The target is a transcriptional regulator of the XRE family. Its site is mostly helical, combining exposed aliphatic and aromatic side chains with charged and polar ones. The binder is a 77-residue minibinder with three helices.

Target sequence: MEKINNNLTSWDDHLDNKYGKQGTTTREKYEQEFEAFKIGVLIQEARKKQHLTQEQLAEKVGTTKNYISRIENNASDIRLSTLMRIISEGLGGHLKLSVDI

Starting design: MSYLSYVLLQMGFLKPEFPGMSNDRLYEIAEKIAKKVIPKVKKQGKEQGLSDAEIDEAIKARNLPELEKKVEELKSQ

At the start, the binder's first helix lies against target W11, H14, F34, F37 and V41. Its second helix passes target E45 and K48 and reaches target I4, while its third follows the target from I4 to H14. All structures and binding outcomes here are computed predictions, not measurements. Below, target residues are always identified as such; all other residues and positions belong to the binder.

## Variant 1: two glutamates

Replacing L to E at position 4 and Q to E at position 44 is predicted to improve binding. In the first helix, L4 rests on target L42, whereas E4 only grazes target L42 and E45. Position 44, in the second helix, stays against target I4, and N23 gains a hydrogen bond to target Q44. That bond may help, but the local contacts do not explain the gain. Both replacements are carried forward.

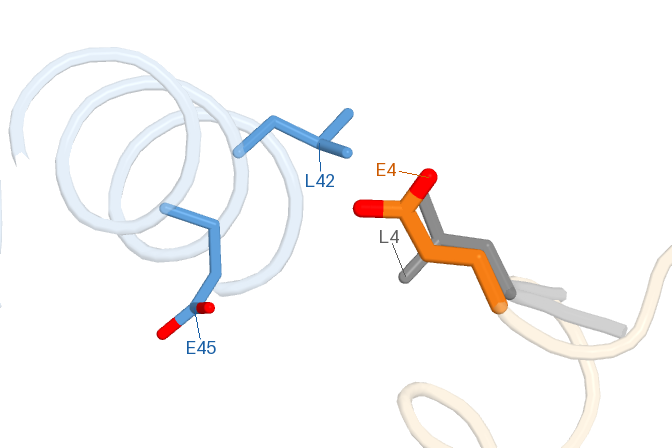
L to E at position 4 beside target L42 and E45, with the old side chain gray, the new one orange and target residues blue. Only one of the repeated predictions is pictured each time, with dashes for its possible hydrogen bonds; the discussion ignores those that don't recur across predictions.

## Variant 2: smaller side chains

With E to A at position 4 and Y to N at position 27, predicted affinity is much lower than for variant 1. The Y27 ring, on the second helix, lies against target E45, but neither new residue holds a steady contact. The binder shifts, and L8 parts from target L42. Asparagine may be too short to bridge the gap that tyrosine fills.

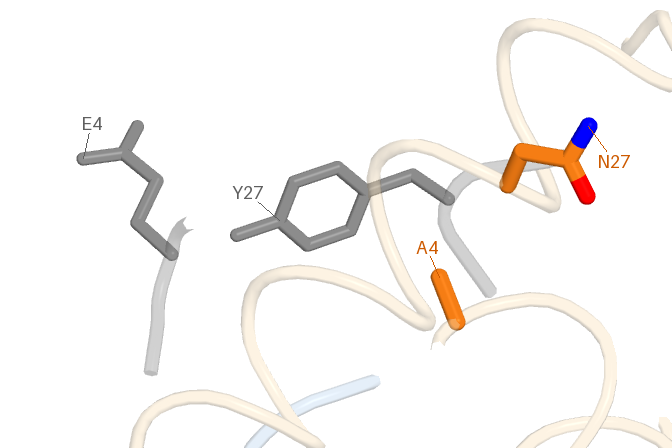
Y to N at position 27 and E to A at position 4, with the old binder overlaid on the new pose.

## Variant 3: three leucines

The combination of L to V at position 8, L to K at position 9 and L to E at position 50 is predicted to impair binding severely. V8 keeps target K38 but loses target V41 and L42, K9 keeps target W11 but loses target F34, and loop residue E50 lets go of target I4. Shorter or charged side chains probably cover these nonpolar surfaces less well than leucine.

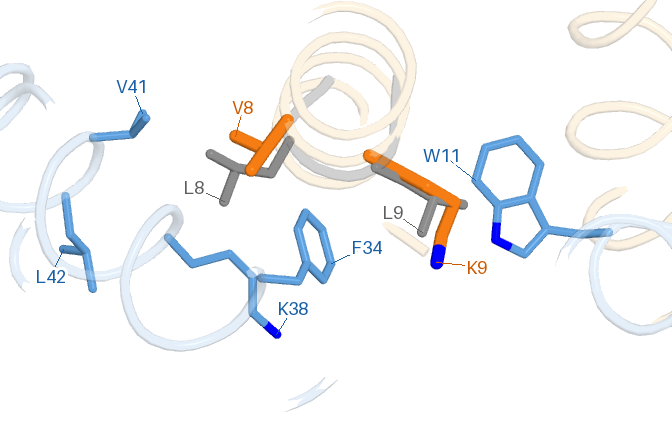
L to V at position 8 and L to K at position 9, with target W11, F34, K38, V41 and L42.

## Variant 4: along the second helix

Y to R at position 27 and G to A at position 45 give much lower predicted affinity. The binder sits differently: R27 loses the tyrosine's contact with target E45, and A45 meets target T26, whereas glycine brushes target I4. The added methyl group may not fit the earlier arrangement, though its effect cannot be separated from the arginine's.

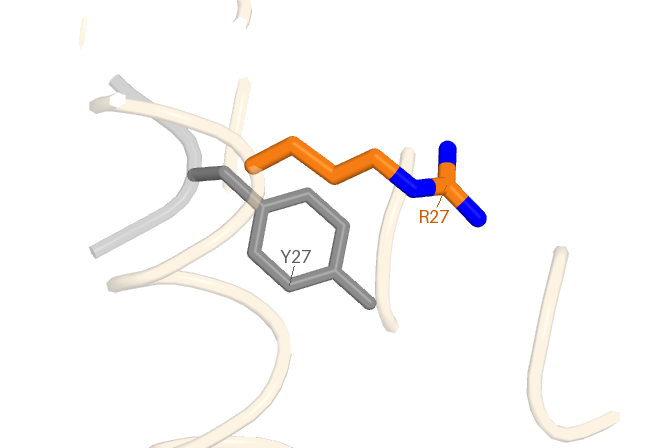
Y to R at position 27, with the old binder superimposed on the new pose.

## Variant 5: the face of the first helix

This variant carries E to L at position 4, M to A at position 11 and F to M at position 13, and its predicted affinity is far lower. L4 recovers target L42, but A11 reaches only target F37, where methionine also covers target V41. M13 retains target W11 and H14, although a flexible chain may match these rings less well than phenylalanine does.

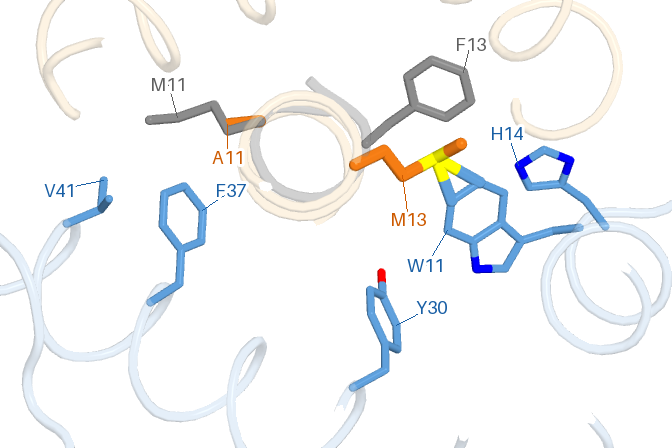
F to M at position 13 and M to A at position 11, with target W11, H14, Y30, F37 and V41.

## Variant 6: isoleucine, proline and glutamine

Together, E to I at position 4, F to P at position 13 and E to Q at position 44 are predicted to impair binding greatly. No reliable bound arrangement emerges, so new contacts cannot be assigned. Proline removes the ring that meets target W11 and H14 and, lacking a backbone NH, may also distort the first helix.

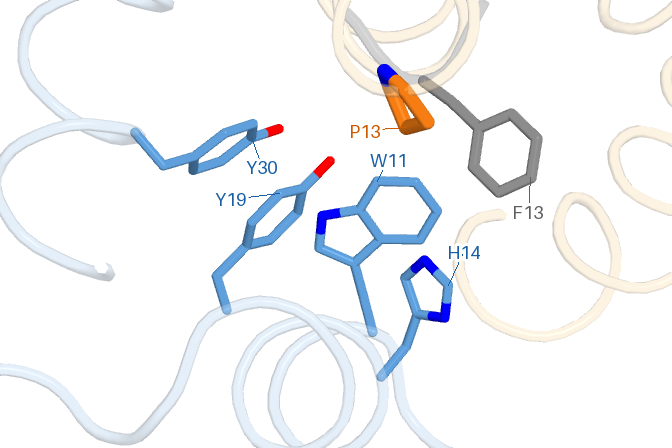
F to P at position 13, with target W11, H14, Y19 and Y30.

## Variant 7: positions 42 and 65

K to I at position 42 and P to K at position 65 leave predicted affinity essentially unchanged. Neither original residue touches the target consistently, and neither does I42. K65, in the third helix, now leans on target L8, while V41 loses target I4, so the changes may offset each other. Variant 1 remains the best design so far.

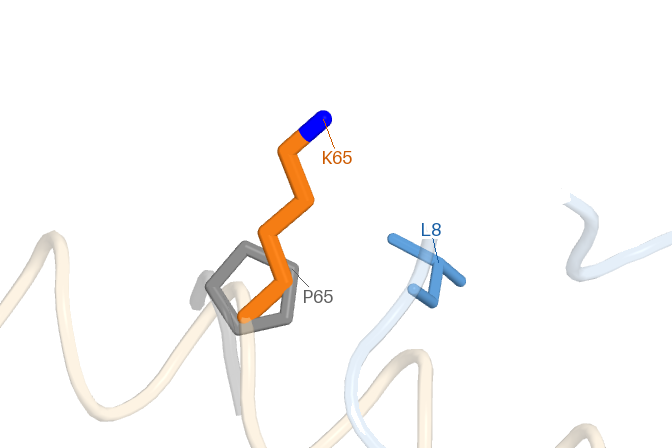
P to K at position 65, beside target L8.

## Variant 8: one tyrosine in, one out

Predicted affinity is lower after G to Y at position 12, Y to L at position 27 and Q to R at position 48. Y12 spreads over target Y30, E33, F34 and F37, a surface that glycine hardly reaches, and L27 keeps target E45. However, R48 gives up the glutamine's contact with target I4, and D24 loses a hydrogen bond to target Q44. The added aromatic contact apparently does not compensate.

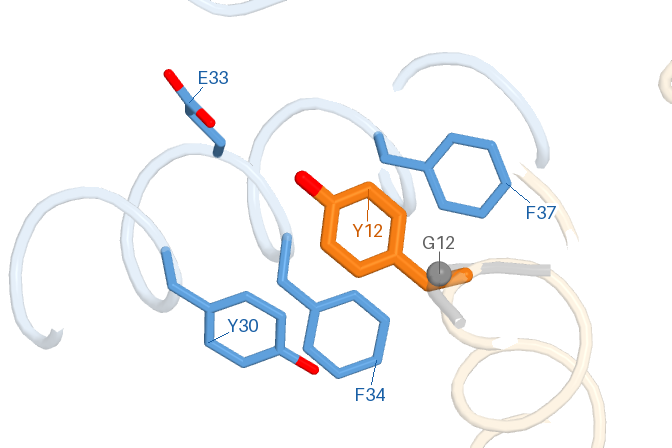
G to Y at position 12, with target Y30, E33, F34 and F37.

## Variant 9: three neutral residues

D to Q at position 24, L to M at position 26 and R to I at position 62 are predicted to impair binding sharply. D24 forms a hydrogen bond with target Q44 and a salt bridge with target K48; glutamine merely skims both. R62 hydrogen-bonds to target N5 and the backbone of target I4, whereas isoleucine offers nonpolar contact with target I4 and L8. Position 26 scarcely meets target F37 either way, so the lost polar bonds are the likelier cause.

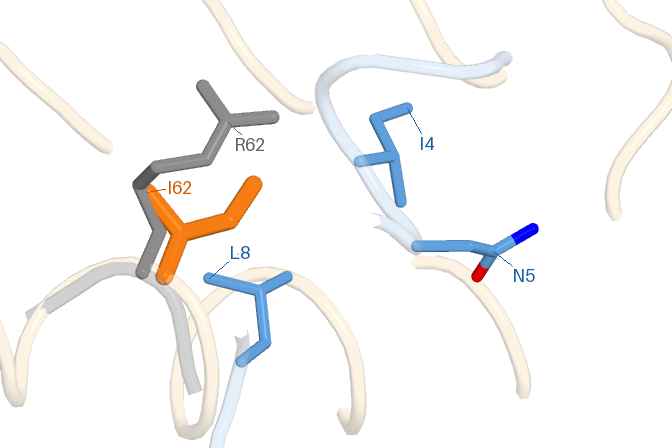
R to I at position 62, with target I4, N5 and L8.

## Variant 10: positions 9 and 24

Pairing L to I at position 9 with D to S at position 24 makes predicted affinity much lower. Isoleucine, branched nearer the backbone, keeps target W11 but misses target F34. Serine hydrogen-bonds to target K48 but has no charge to sustain the salt bridge, and the bridge from E17 to target K18 also disappears. Both shape and charge may contribute.

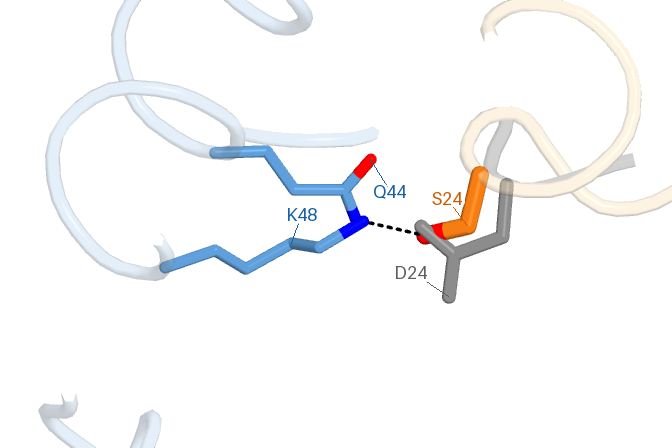
D to S at position 24, with target Q44 and K48.

## Variant 11: methionine and histidine

For F to M at position 13 with A to H at position 61, predicted affinity is far lower. M13 still meets target W11 and H14 and adds target L15. In the third helix, A61 nestles against target N5 and L8, but histidine lies on target S10 instead, and neighboring K60 loses target W11. The imidazole may be too bulky for the close approach that alanine allows.

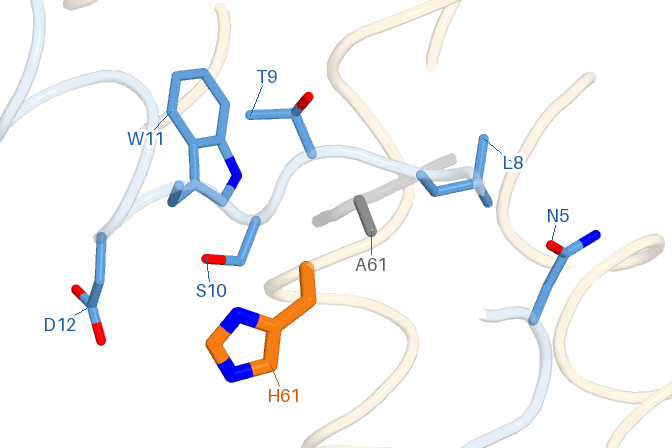
A to H at position 61, with target N5 and the target stretch from L8 to D12.

## Variant 12: three nonpolar replacements

E to M at position 44, L to F at position 50 and L to V at position 64 are predicted to impair binding. E44 and L50 both rest on target I4, which M44 only grazes and F50 no longer holds. V64 keeps target W11 and H14 but falls short of target T9. The fit seems to depend on shape and reach as well as hydrophobicity.

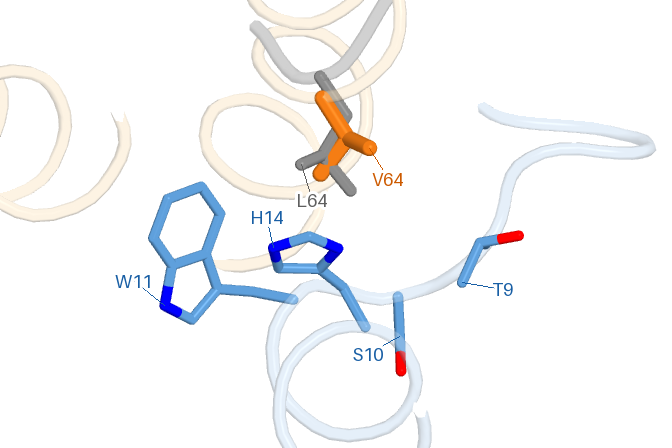
L to V at position 64, with target T9, S10, W11 and H14.

## Variant 13: positions 16, 27 and 42

With P to K at position 16, Y to R at position 27 and K to I at position 42, predicted affinity is higher. Whereas P16 just brushes target Y19, K16 forms a salt bridge with target E33. R27 exchanges ring contact for a salt bridge with target E45, K15 gains a hydrogen bond to target N73, and position 42 still has no steady partner.

Charge pairing plausibly explains the gain. The same arginine appears in variant 4, which suggests that its value depends on the accompanying replacements. All three are carried forward in the new best design so far.

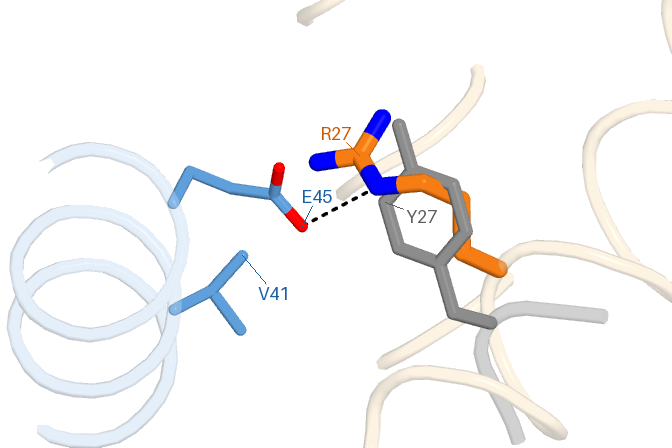
Y to R at position 27, with target V41 and E45.

## Variant 14: positions 11 and 54

Relative to variant 13, M to L at position 11 and E to V at position 54 are predicted to impair binding. Methionine spans target F37 and V41, while leucine touches only the ring. Position 54 goes from no steady contact to a glancing one with target E2. As in variant 5, the lost reach of methionine may matter.

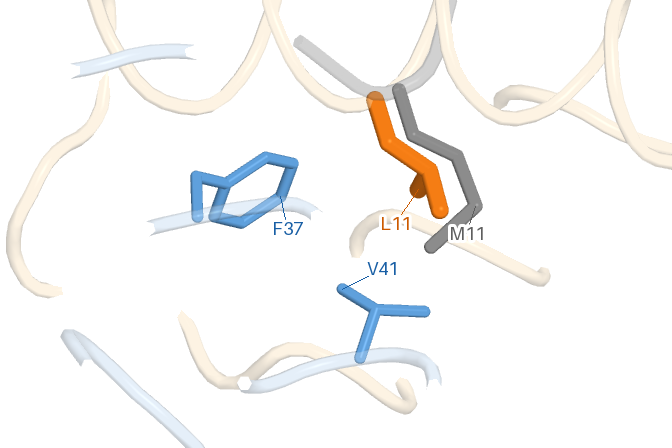
M to L at position 11, with target F37 and V41.

## Variant 15: a leucine and two lysines

L to V at position 8, K to E at position 15 and K to I at position 60 give far lower predicted affinity. The binder cannot be placed with confidence. Before replacement, L8 covers target K38 and V41, K15 engages target F37 and N73, and K60 lies along target W11. Disturbing any of these could contribute.

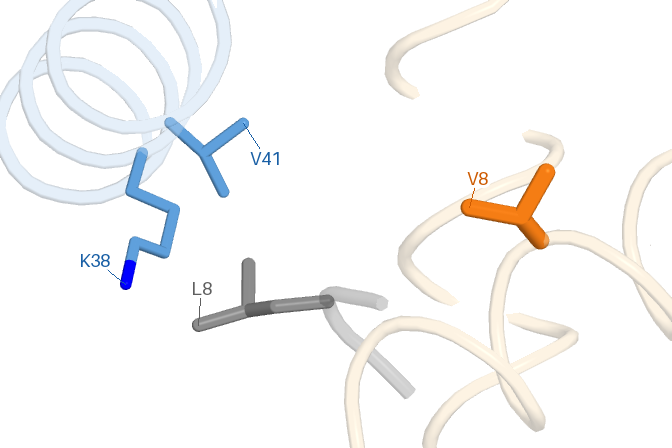
L to V at position 8 near target K38 and V41, with the variant overlaid on the earlier design's pose.

## Variant 16: three aromatic rings

Introducing M to F at position 11, R to Y at position 27 and L to Y at position 50 is predicted to impair binding strongly. F11 preserves contact with target F37 and V41. Y27 lies on target V41 and E45 but cannot form a salt bridge, and Y50 leaves target I4. Hydrogen bonds from A58 to target N5 and from R62 to target I4 also vanish, suggesting that this end of the interface loosens.

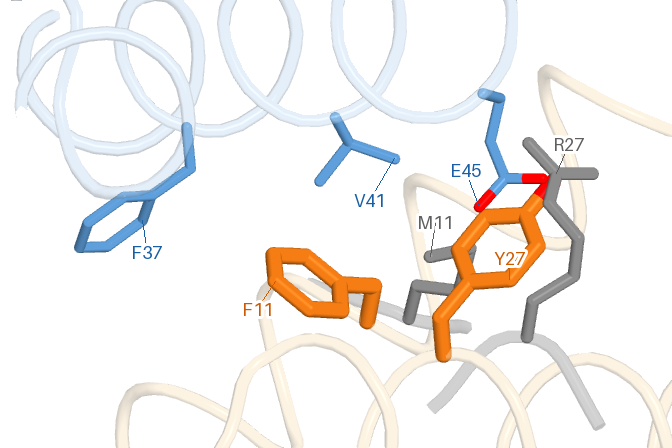
M to F at position 11 and R to Y at position 27, with target F37, V41 and E45.

## Variant 17: three polar positions

Predicted affinity is much lower with E to L at position 17, N to D at position 23 and D to E at position 24. The modelled complex is too uncertain to show new contacts. Leucine cannot keep the salt bridge to target K18, and aspartate lacks the amide donor with which N23 probably binds the backbone of target E72. E24 retains the charge suited to target K48 but changes its reach.

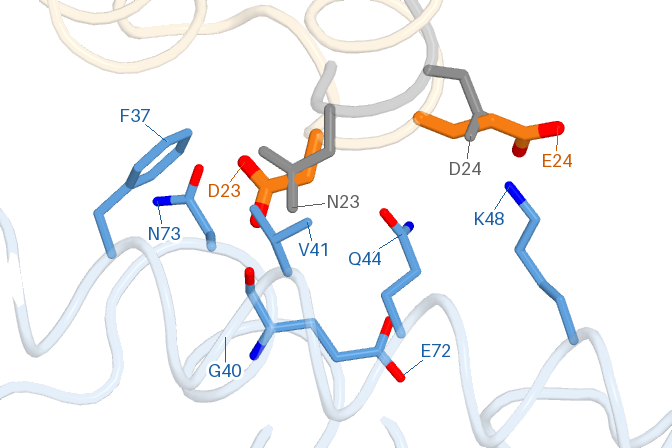
N to D at position 23 and D to E at position 24, overlaid on the earlier design's pose near target Q44, K48, E72 and N73.

## Variant 18: positions 27, 60 and 61

R to K at position 27, K to I at position 60 and A to V at position 61 are predicted to impair binding. K27 preserves the salt bridge to target E45, and I60 stays on target W11, adding a backbone hydrogen bond. V61 presses on target N5 and L8, which alanine only skims in the best design so far. Yet A58 and R62 lose their hydrogen bonds to target N5, perhaps displaced by the extra bulk.

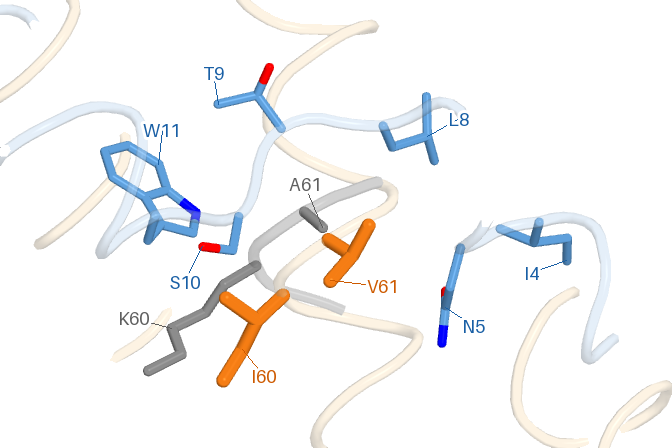
A to V at position 61 and K to I at position 60, with target I4, N5 and L8 through W11.

## Variant 19: leucine and phenylalanine

After V to L at position 41 and R to F at position 62, predicted affinity is lower. Position 41 touches target I4 with either side chain. F62 meets target W11 but cannot reproduce the arginine's hydrogen bonds to target I4 and N5. As in variant 9, nonpolar contact appears to be a poor substitute for them.

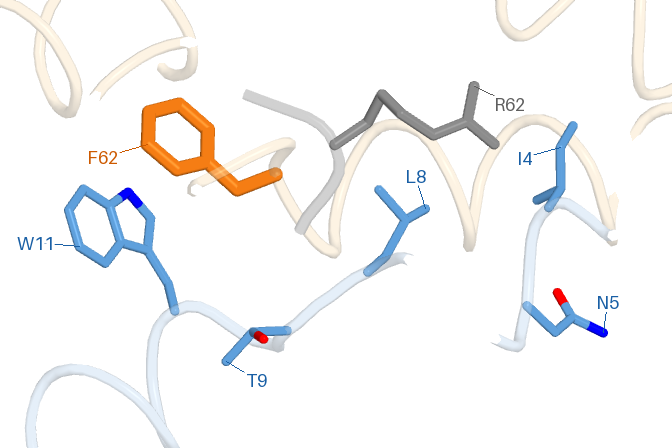
R to F at position 62, with target I4, N5, L8, T9 and W11.

## The resulting design

The best design overall is variant 13, with much higher predicted affinity than the starting design. It carries E4 and E44 from variant 1, together with K16, R27 and I42.

Final sequence: MSYESYVLLQMGFLKKEFPGMSNDRLREIAEKIAKKVIPKVIKEGKEQGLSDAEIDEAIKARNLPELEKKVEELKSQ

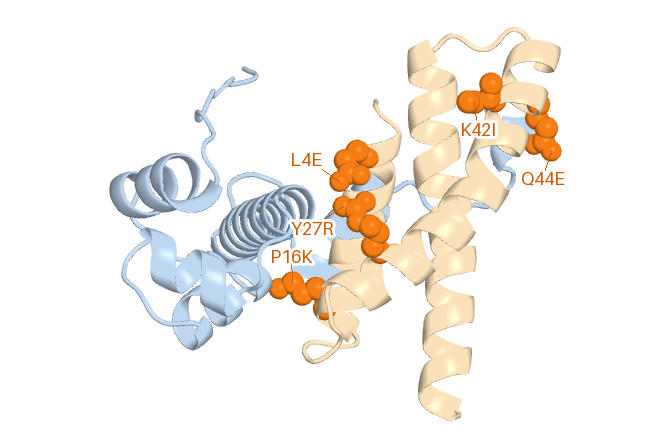
The whole final complex, with the target pale blue, the binder pale orange and side chains that differ from the start as orange spheres.

## What this target wants from a binder

Every variant combines replacements, so preferences at single positions are inferences. The predictions favor a closely fitted nonpolar face: L8 and M11 over target F37, K38 and V41; L9 across target W11 and F34; and F13 and L64 against target W11 and H14. Target I4 is covered by V41, E44, L50 and A58, with leucine apparently suiting position 50 better than aromatic or acidic residues.

Around this face, the predictions favor complementary charges: basic residues at positions 16 and 27 for target E33 and E45, and acidic ones at 17 and 24 for target K18 and K48. They also favor hydrogen-bonding side chains, namely K15 for target N73, N23 for target Q44 and E72, and R62, beside a small A61, for target I4 and N5.

They disfavor shortening the nonpolar contact residues, putting proline at position 13, enlarging position 61, and removing the charge at position 24 or the hydrogen-bond donors at 62. Added nonpolar contact is generally not favored when established polar bonds are lost along with it.